Side-chain swaps in a minibinder against a putative pre-16S rRNA nuclease

The target was a bacterial putative pre-16S rRNA nuclease.

Target sequence: MKYLGIDFGLKKVGIAVSEGALAEPFRVIRYKDINTLIGQLIKIIKEEEIEKVVVGVSEGEMGRKSKEFGLSLKKVIDLSVENYDETLSTWEAQKLSIEGGVGRKKRHQFEDAFAASLVLQSYLDNKKNV

Starting binder: QSRMERIRKFYVQVAREAKASGDRDIFDRGMATLRRALEEMADYPDDPELRRIARRARRALAELQ

Here is the predicted structure of the unmutated complex.
């Protein structure tokens, strides 16, 4: 089964893909308009032959926005969209600082697509244990 | 396959950076995923490219532990 993992953000989203048990980073999409973002995701889903979408959900306002995004996506695609509750505390703090309009801090460890890959990998690992 | 090499490189990078920053949770997850990749590659013992990738993955695991 082919999965698409999404790490939703206010100005950009990280995307990961999986062809089974192993996730890898795929792309970062920067967007101004949510409908344009959804249109680009529909193209990726078709091109990559994705069968299921996993949306990473954290606590708080970002988590609520991620859930709203997942519902919007589910309305326009004929695929399963599942929320997965995973918090990458350090990564989330760095992401919120960048998206809050503060000047970019030097990132040393993870790109936005890397976070999506870690979230998708966690989902795949937990699904296997259930 | 080049997909498996991308996966090996990515999770080695994850584990290395997590070790350097002291993020034990992310480090353990990167190491576990490298071991998972080794298990998957073991299903194709006659593939010379996967054997090379697996050797590099085992070396990285030994180094990072």
């Amino acid at each position: 089964m082919k999965y698409l993992g999404i790490d939703f953000g206010l100005k950009k989203v990280g995307i990961a893909v999986s062809e089974g048990a192993l996730a890898e980073p795929f792309r970062v999409i920067r967007y101004k308009d949510i409908n344009t973002l959804i249109g680009q995701l529909i193209k990726i889903i078709k091109e990559e032959e994705i069968e299921k979408v996993v949306v990473g959900v954290s606590e708080g306002e970002m988590g609520r926005k991620s859930k709203e995004f997942g519902l919007s996506l589910k309305k326009v695609i004929d695929l399963s969209v599942e929320n997965y509750d995973e918090t990458l505390s350090t990564w989330e703090a760095q992401k919120l600082s960048i998206e809050g309009g503060v000047g970019r801090k030097k990132r040393h460890q993870f790109e936005d697509a890397f976070a999506a890959s870690l979230v998708l990998q966690s989902y795949l690992d937990n699904k296997k244990n259930v | 396959q080049s997909r498996m090499e991308r996966i090996r490189k990515f999770y080695v990078q994850v584990a290395r950076e997590a070790k350097a920053s002291g993020d034990r949770d992310i480090f353990d997850r990167g190491m576990a995923t490298l071991r998972r990749a080794l298990e998957e590659m073991a299903d194709y013992p006659d593939d010379p490219e996967l054997r090379r990738i697996a050797r590099r993955a085992r070396r990285a695991l030994a180094e990072l532990q």

All structures and binding changes described here were computed predictions rather than measurements.

The first candidate made the swaps R3K/F10N/R29Y/E40D in the starting binder, which served as the baseline, the best design so far. On the binder's first helix, R3 grazed target E19, L22 and E24, and F10 lay against target P25, F114 and S117. On its second, R29 formed a salt bridge with target E86 and a hydrogen bond to the backbone of target L118, while E40 brushed target L22. The candidate was a far poorer predicted binder and could not be placed reliably on the target. Losing an aromatic ring or a charge pair could each have been costly, but the four swaps could not be judged separately.

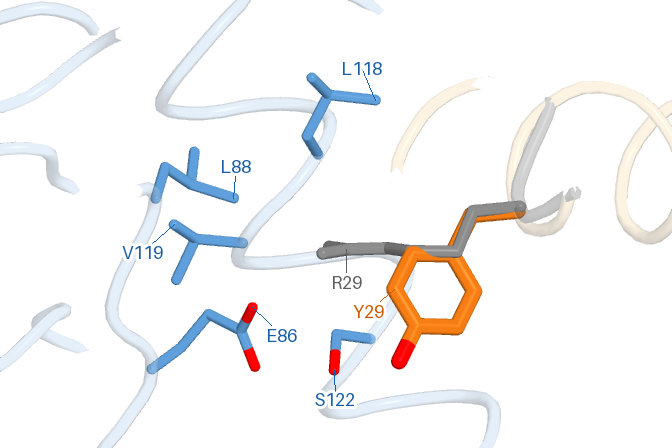
R29Y overlaid on the baseline pose, with the old side chain gray, the new one orange, and target E86, L118 and S122 among the blue residues. Throughout, dashed lines are the polar contacts of just the one model drawn; some don't hold up in repeat predictions, and the text doesn't count them.

E17S/R36M replaced binder E17, which had no steady partner, and R36, which rested on target L22. Predicted binding fell sharply, and no dependable pose emerged. Methionine keeps much of arginine's greasy stem but lacks its charge, so the charge may have mattered, although the serine could also have been responsible.

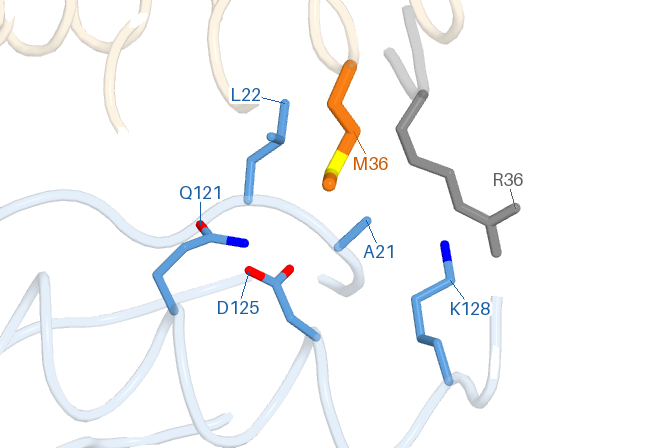
R36M beside target L22, Q121, D125 and K128.

I7H changed a single first-helix residue, an isoleucine in contact with target L22. The swap was predicted to diminish binding greatly, leaving the binder's position uncertain. Isoleucine against leucine is a simple hydrophobic match, and a flat, polar imidazole ring probably could not reproduce it.

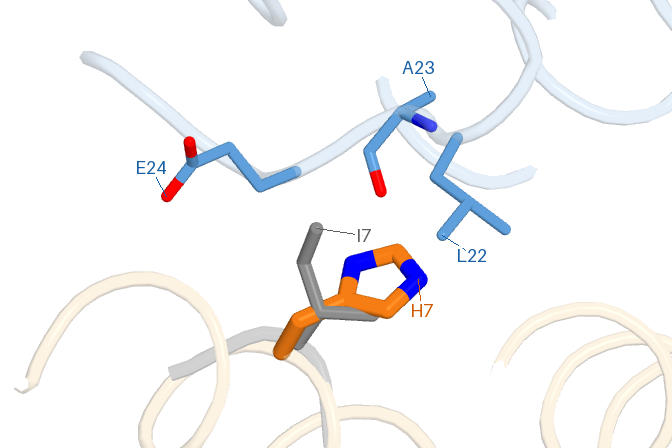
I7H overlaid on the baseline pose, near target L22, A23 and E24.

E40Q removed the charge from a binder glutamate that only skimmed target L22, while keeping its size. The result was a much poorer predicted binder with no trustworthy placement. So faint a contact did not explain so large a loss.

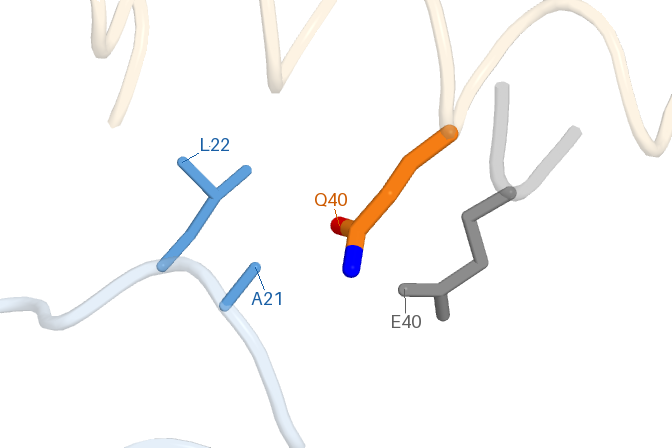
E40Q with target A21 and L22.

Y11R replaced a first-helix tyrosine that made hydrogen bonds to the backbone of target A23 and to target S117 and Q121. Predicted binding dropped steeply, and the new contacts could not be established. Arginine can donate hydrogen bonds too, but it is flexible and charged, and this site seemed to prefer a rigid, neutral ring.

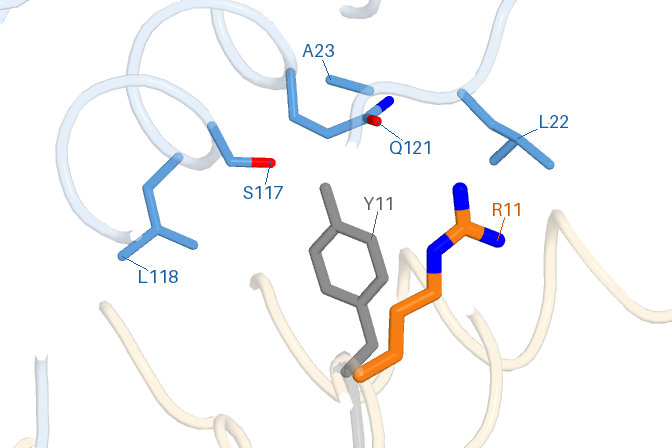
Y11R on the baseline pose, among target A23, S117, L118 and Q121.

R3H altered the arginine near the binder's N-terminus, in light contact with target E19, L22 and E24. This was a far poorer predicted binder, without a settled pose. A long, positive side chain may have been useful near two target glutamates, since histidine is shorter and mostly neutral, but the light contacts gave only weak support for that reading.

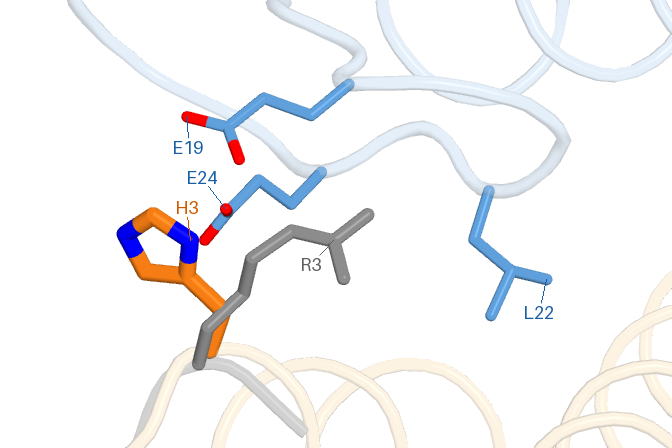
R3H on the baseline pose, next to target E19, L22 and E24.

R3E/Y11E put glutamates in place of that same arginine and of the tyrosine that bonded to target A23, S117 and Q121. The pair was predicted to weaken binding severely, and no clear arrangement was found. Binder E3 may have been repelled by target E19 and E24, while E11 would have brought a charge into the site the ring had filled. Both positions had already proved sensitive alone.

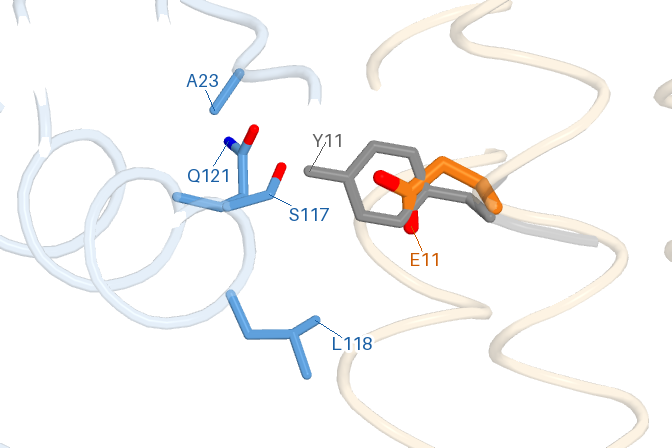
Y11E laid onto the baseline pose, with target A23, S117, L118 and Q121.

M4H/R6P/V14I/E17D ran along the binder's first helix. M4 had leaned on target L22, R6 had formed a salt bridge with target E24, V14 had touched target L118, and E17 had no regular contact. The candidate was a much poorer predicted binder whose pose remained unresolved. Proline was a natural suspect, because it both removes the charge and lacks the backbone NH that a helix uses for hydrogen bonding. None of these swaps was tested alone, however.

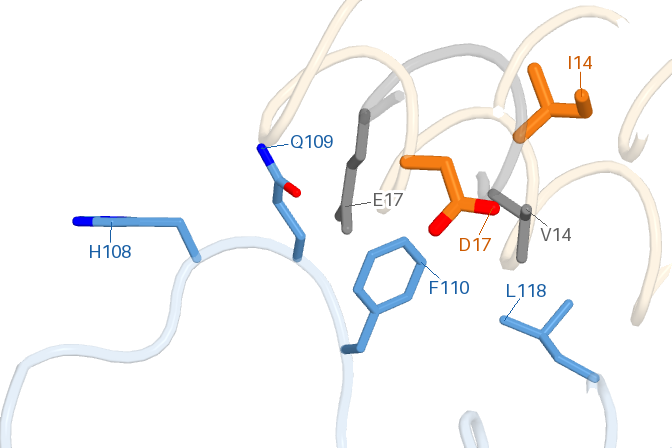
E17D and V14I on the baseline pose, with target H108, Q109, F110 and L118.

In R6M/F10Y/Q13V/E17Q, the binder residues replaced were the arginine paired with target E24, the phenylalanine on target P25, F114 and S117, the glutamine against target F114, and the unpartnered E17. Predicted binding again fell a long way, with no reliable structure to inspect. Methionine cannot form a salt bridge, and tyrosine's added hydroxyl may have crowded the ring's site, though the other two swaps could have contributed.

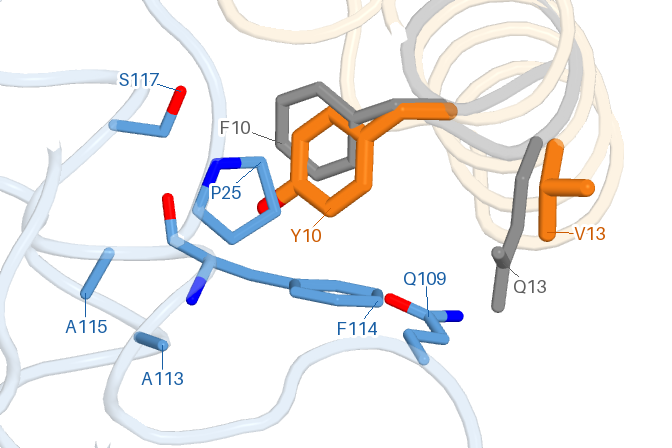
F10Y and Q13V on the baseline pose, near target P25, Q109, F114 and S117.

R3K/E17D/E40F/A57V involved only peripheral binder residues. R3 lightly touched target E19, L22 and E24, E40 just reached target L22, and neither E17 nor A57, on the third helix, made lasting contact. It was a far poorer predicted binder and had no convincing pose, so the starting design remained the baseline. The contacts offered little explanation, although single swaps at positions 3 and 40 had also done badly.

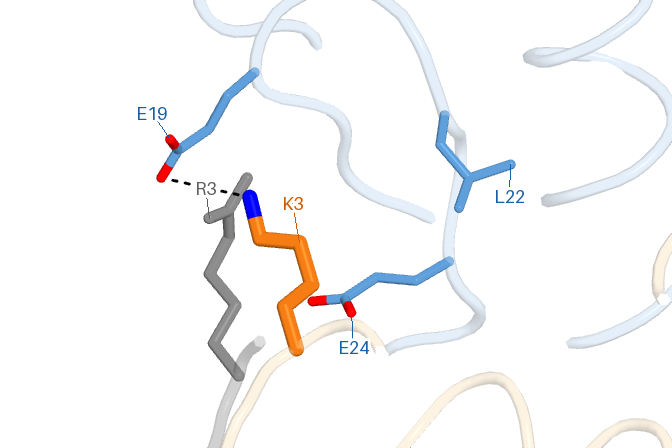
R3K alongside target E19, L22 and E24.

Q13E/S21A changed the binder glutamine lying against target F114 and a first-helix serine with no steady target contact. Together they were predicted to boost binding greatly, and both entered the baseline. E13 now lay against target F110 as well as F114, A21 grazed target Q94, and the unchanged binder Y11 gained packing against target A23. Alanine favors a helix more than serine does, so a steadier helix and slightly wider packing may both have helped. The credit could not be divided between them.

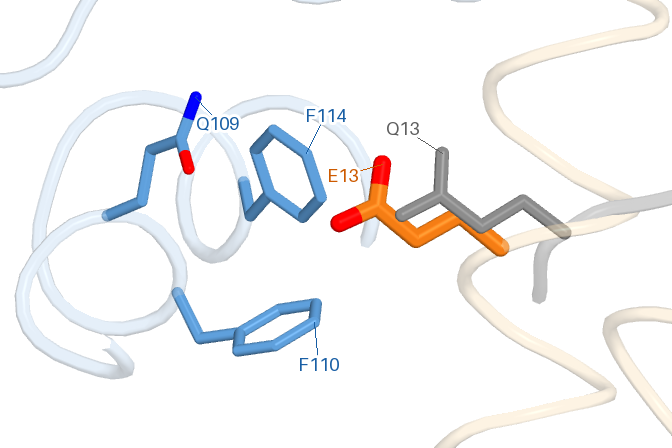
Q13E with target Q109, F110 and F114.

F10K/E13Q/A21K/T33V acted on that new baseline. Binder F10 had covered target P25, F114 and S117, E13 had met target F110 and F114, A21 had brushed target Q94, and T33 had rested on target Q121. This candidate was a poorer predicted binder and was set aside. It adopted a different pose, in which K10 lay along target L118 and Q121 and formed a salt bridge with target D125, while V33 took over target P25 and F114. Q13 had no steady partner, and K21 sat near the like charge of target K128. The shift suggested that the patch at target P25 and F114 preferred a hydrophobic partner to lysine, and the new salt bridge was apparently not enough to compensate.

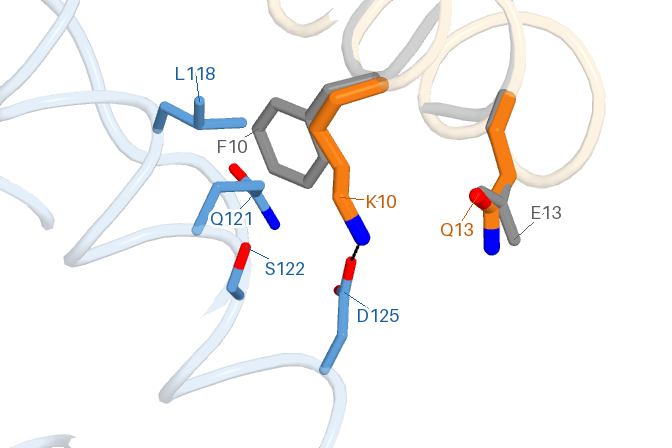
F10K and E13Q with target L118, Q121, S122 and D125, the old binder laid onto the new pose.

E17I/D25R/R29L/R36K changed four charged binder residues. In the current baseline, E17 formed a salt bridge with target R107, and D25 had no stable contact. R29 paired with target E86 and bonded to the backbone of target L118, while R36 touched target L22 and paired with target D125. The candidate was a better predicted binder, and all four swaps were carried forward.

I17 now nestled against target W91 and I98, R25 made a hydrogen bond to the backbone of target T87, and L29 lay on target Q121 and S122. K36 kept the salt bridge to target D125, while binder R3 lost its packing against target E19. Two salt bridges had thus been traded for nonpolar side chains that packed. Exposed charge pairs compete with water and often contribute little, which may explain why the trade worked, though no swap was isolated.

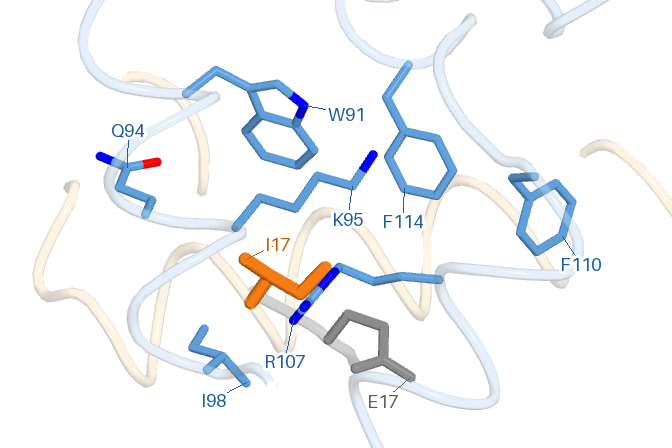
E17I amid target W91, I98, R107, F110 and F114.

F10L/A21L placed leucines at binder F10, then in contact with target P25, F114, S117 and L118, and at A21, which sat against target Q94. The swaps were predicted to diminish binding heavily, and the binder had no well-defined position. Leucine is hydrophobic but lacks phenylalanine's broad, flat face, so shape may have mattered at position 10. Extra bulk at position 21 was another possible cause.

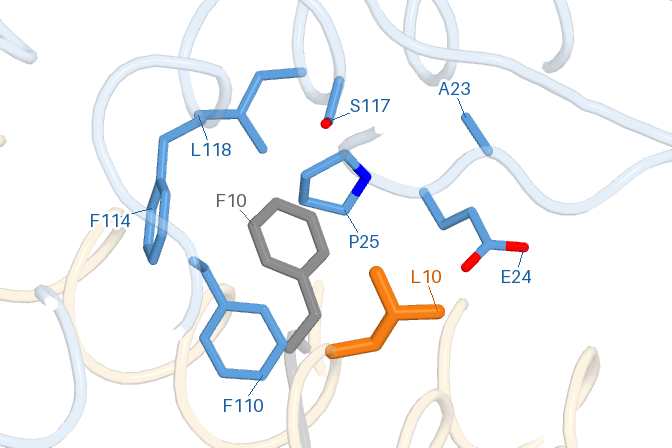
F10L overlaid on the baseline pose, with target P25, F114, S117 and L118.

I7L/E13D made two conservative swaps, at the binder isoleucine on target L22 and the glutamate on target F114. Predicted binding declined, and neither was kept. L7 still met target L22 and also reached E24, whereas D13 left target F114 and only grazed F110. Aspartate is one methylene shorter than glutamate, so lost reach was a plausible cause, although leucine's different branching could not be excluded.

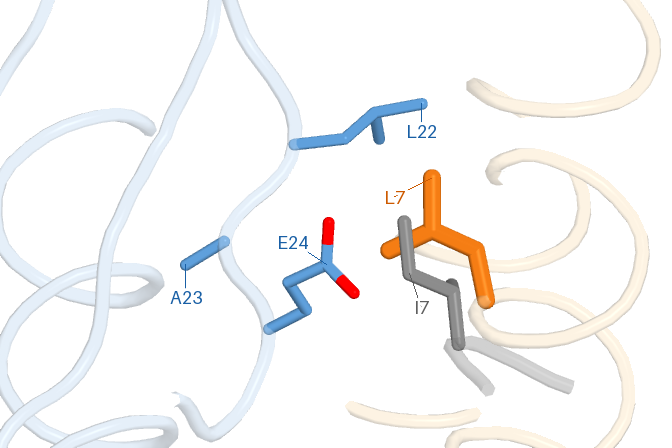
I7L beside target L22, A23 and E24.

R3F/F10W/R16Q/I17W was confined to the binder's first helix. R3 had bonded to the backbone of target E19, F10 had filled its site at target P25, F114, S117 and L118, R16 had no consistent partner, and I17 had touched target W91 and I98. A far poorer predicted binder resulted, with no credible pose. The tryptophans may have been too large for their sites, and phenylalanine's side chain could not replace arginine's hydrogen bond.

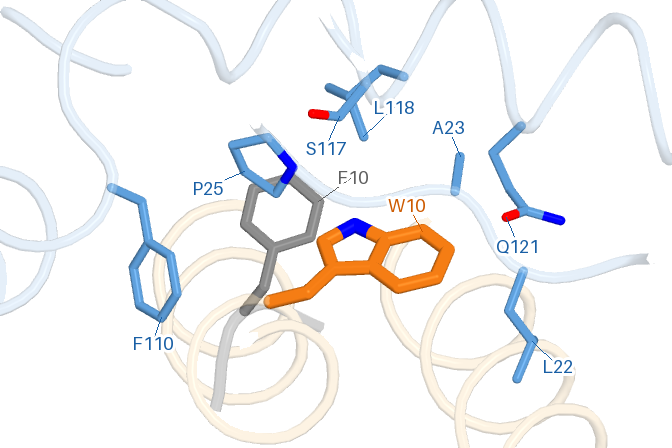
F10W on the baseline pose, among target P25, F110, S117 and L118.

Y11W enlarged the binder ring that lay against target A23 and Q121 and made hydrogen bonds to the backbone of the former and to the latter. This single swap was predicted to boost binding and joined the baseline. W11 kept the backbone bond and spread across target A23, S117, L118 and Q121, though the hydrogen bond to Q121 was gone. An indole offers a wide, neutral surface together with an NH donor, which probably explained why it suited a site where arginine had fared so badly.

Other binder contacts shifted too. I7 gained target E24, I17 moved from target W91 to F114, L29 moved from target S122 to L118, and E13 lost its packing against target F114.

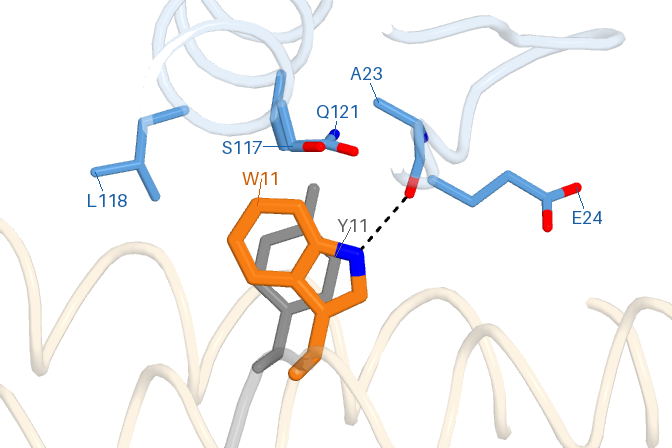
Y11W with target A23, S117, L118 and Q121.

R3I/L29D/K36R/E40P replaced binder R3, bonded to the backbone of target E19, and L29, seated on target L118 and Q121. It also changed K36, which paired with target D125 close to the like charge of target K128, and E40, which skimmed target L22. Predicted binding was greatly diminished, and no pose could be trusted. Aspartate would have put a charge against a target leucine, proline could have disturbed the second helix, and isoleucine could not keep the side-chain hydrogen bond, so several explanations were open.

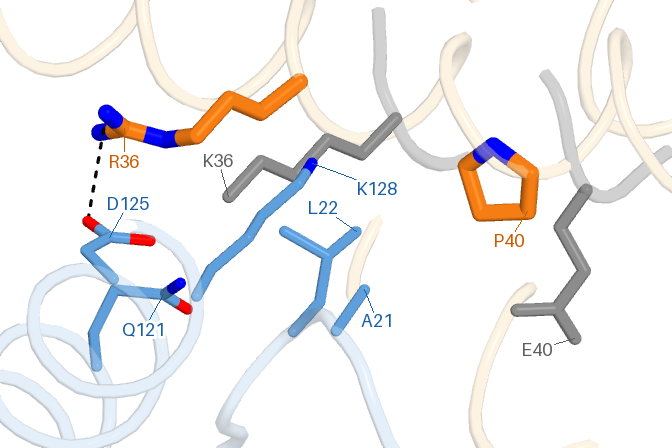
K36R and E40P near target L22, Q121, D125 and K128.

W11Q/I17D/R25E/K36R exchanged the binder tryptophan spanning target A23, S117, L118 and Q121, the isoleucine on target F114, the arginine bonded to target T87, and the lysine paired with target D125. It was a much poorer predicted binder, of uncertain placement, and the baseline stood. Stripping away two hydrophobic side chains and reversing a charge probably cost more than the mild K36R, but that was an inference from chemistry alone.

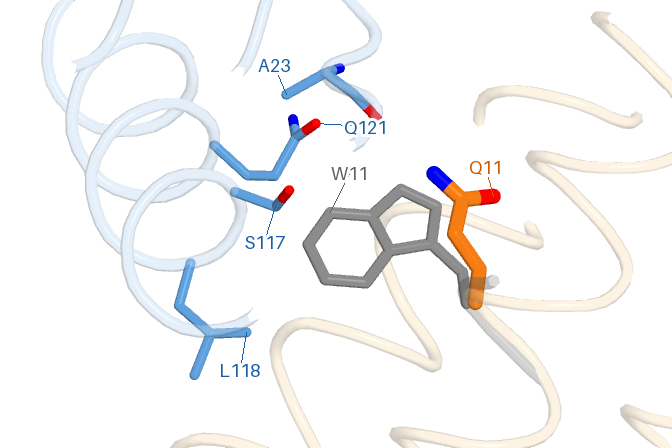
W11Q laid onto the baseline pose, with target A23, S117, L118 and Q121.

The best design overall was therefore the one produced by Y11W, carrying Y11W/Q13E/E17I/S21A/D25R/R29L/R36K relative to the start. It was a far better predicted binder than the starting design, and its interface was modelled with confidence.

Final binder: QSRMERIRKFWVEVARIAKAAGDRRIFDLGMATLRKALEEMADYPDDPELRRIARRARRALAELQ

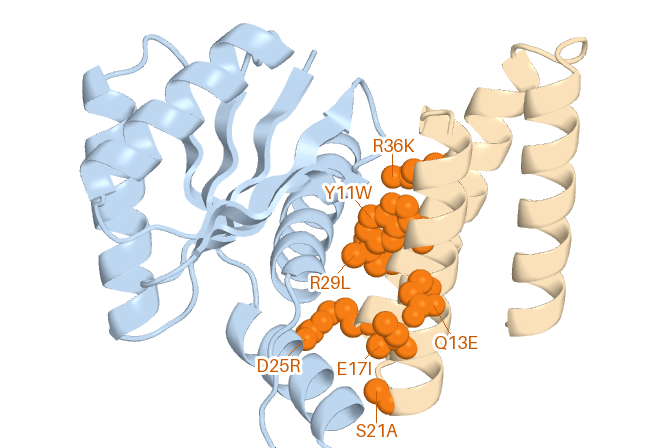
The whole final complex, with the target pale blue, the binder pale orange, and the side chains that differ from the start as orange spheres.

The predictions favored an interface centered on two aromatic residues in the binder's first helix. F10 lay on target P25, F110, F114 and S117, and every candidate that replaced it did worse, although always in company with other swaps. Position 11 did best with tryptophan, a large ring able to donate a hydrogen bond to the backbone of target A23. Around them sat hydrophobic side chains: M4 and I7 on target L22, V14 and I17 on target F114, I26 on target W91 and L118, and L29 on target L118 and Q121, with T33 also meeting Q121.

At the rim, the favored design used positive binder residues, with R3 bonded to the backbone of target E19, R6 paired with target E24, R25 bonded to target T87, and K36 paired with target D125. Binder E13 and A21, as a pair, and E40 were also favored for reasons the final contacts did not reveal. The predictions argued against polar or charged replacements at binder positions 7, 10 and 11 and, less directly, against prolines in the helices or acids at 17 and 29. They also warned against treating lightly touching residues such as R3 and E40 as free to change.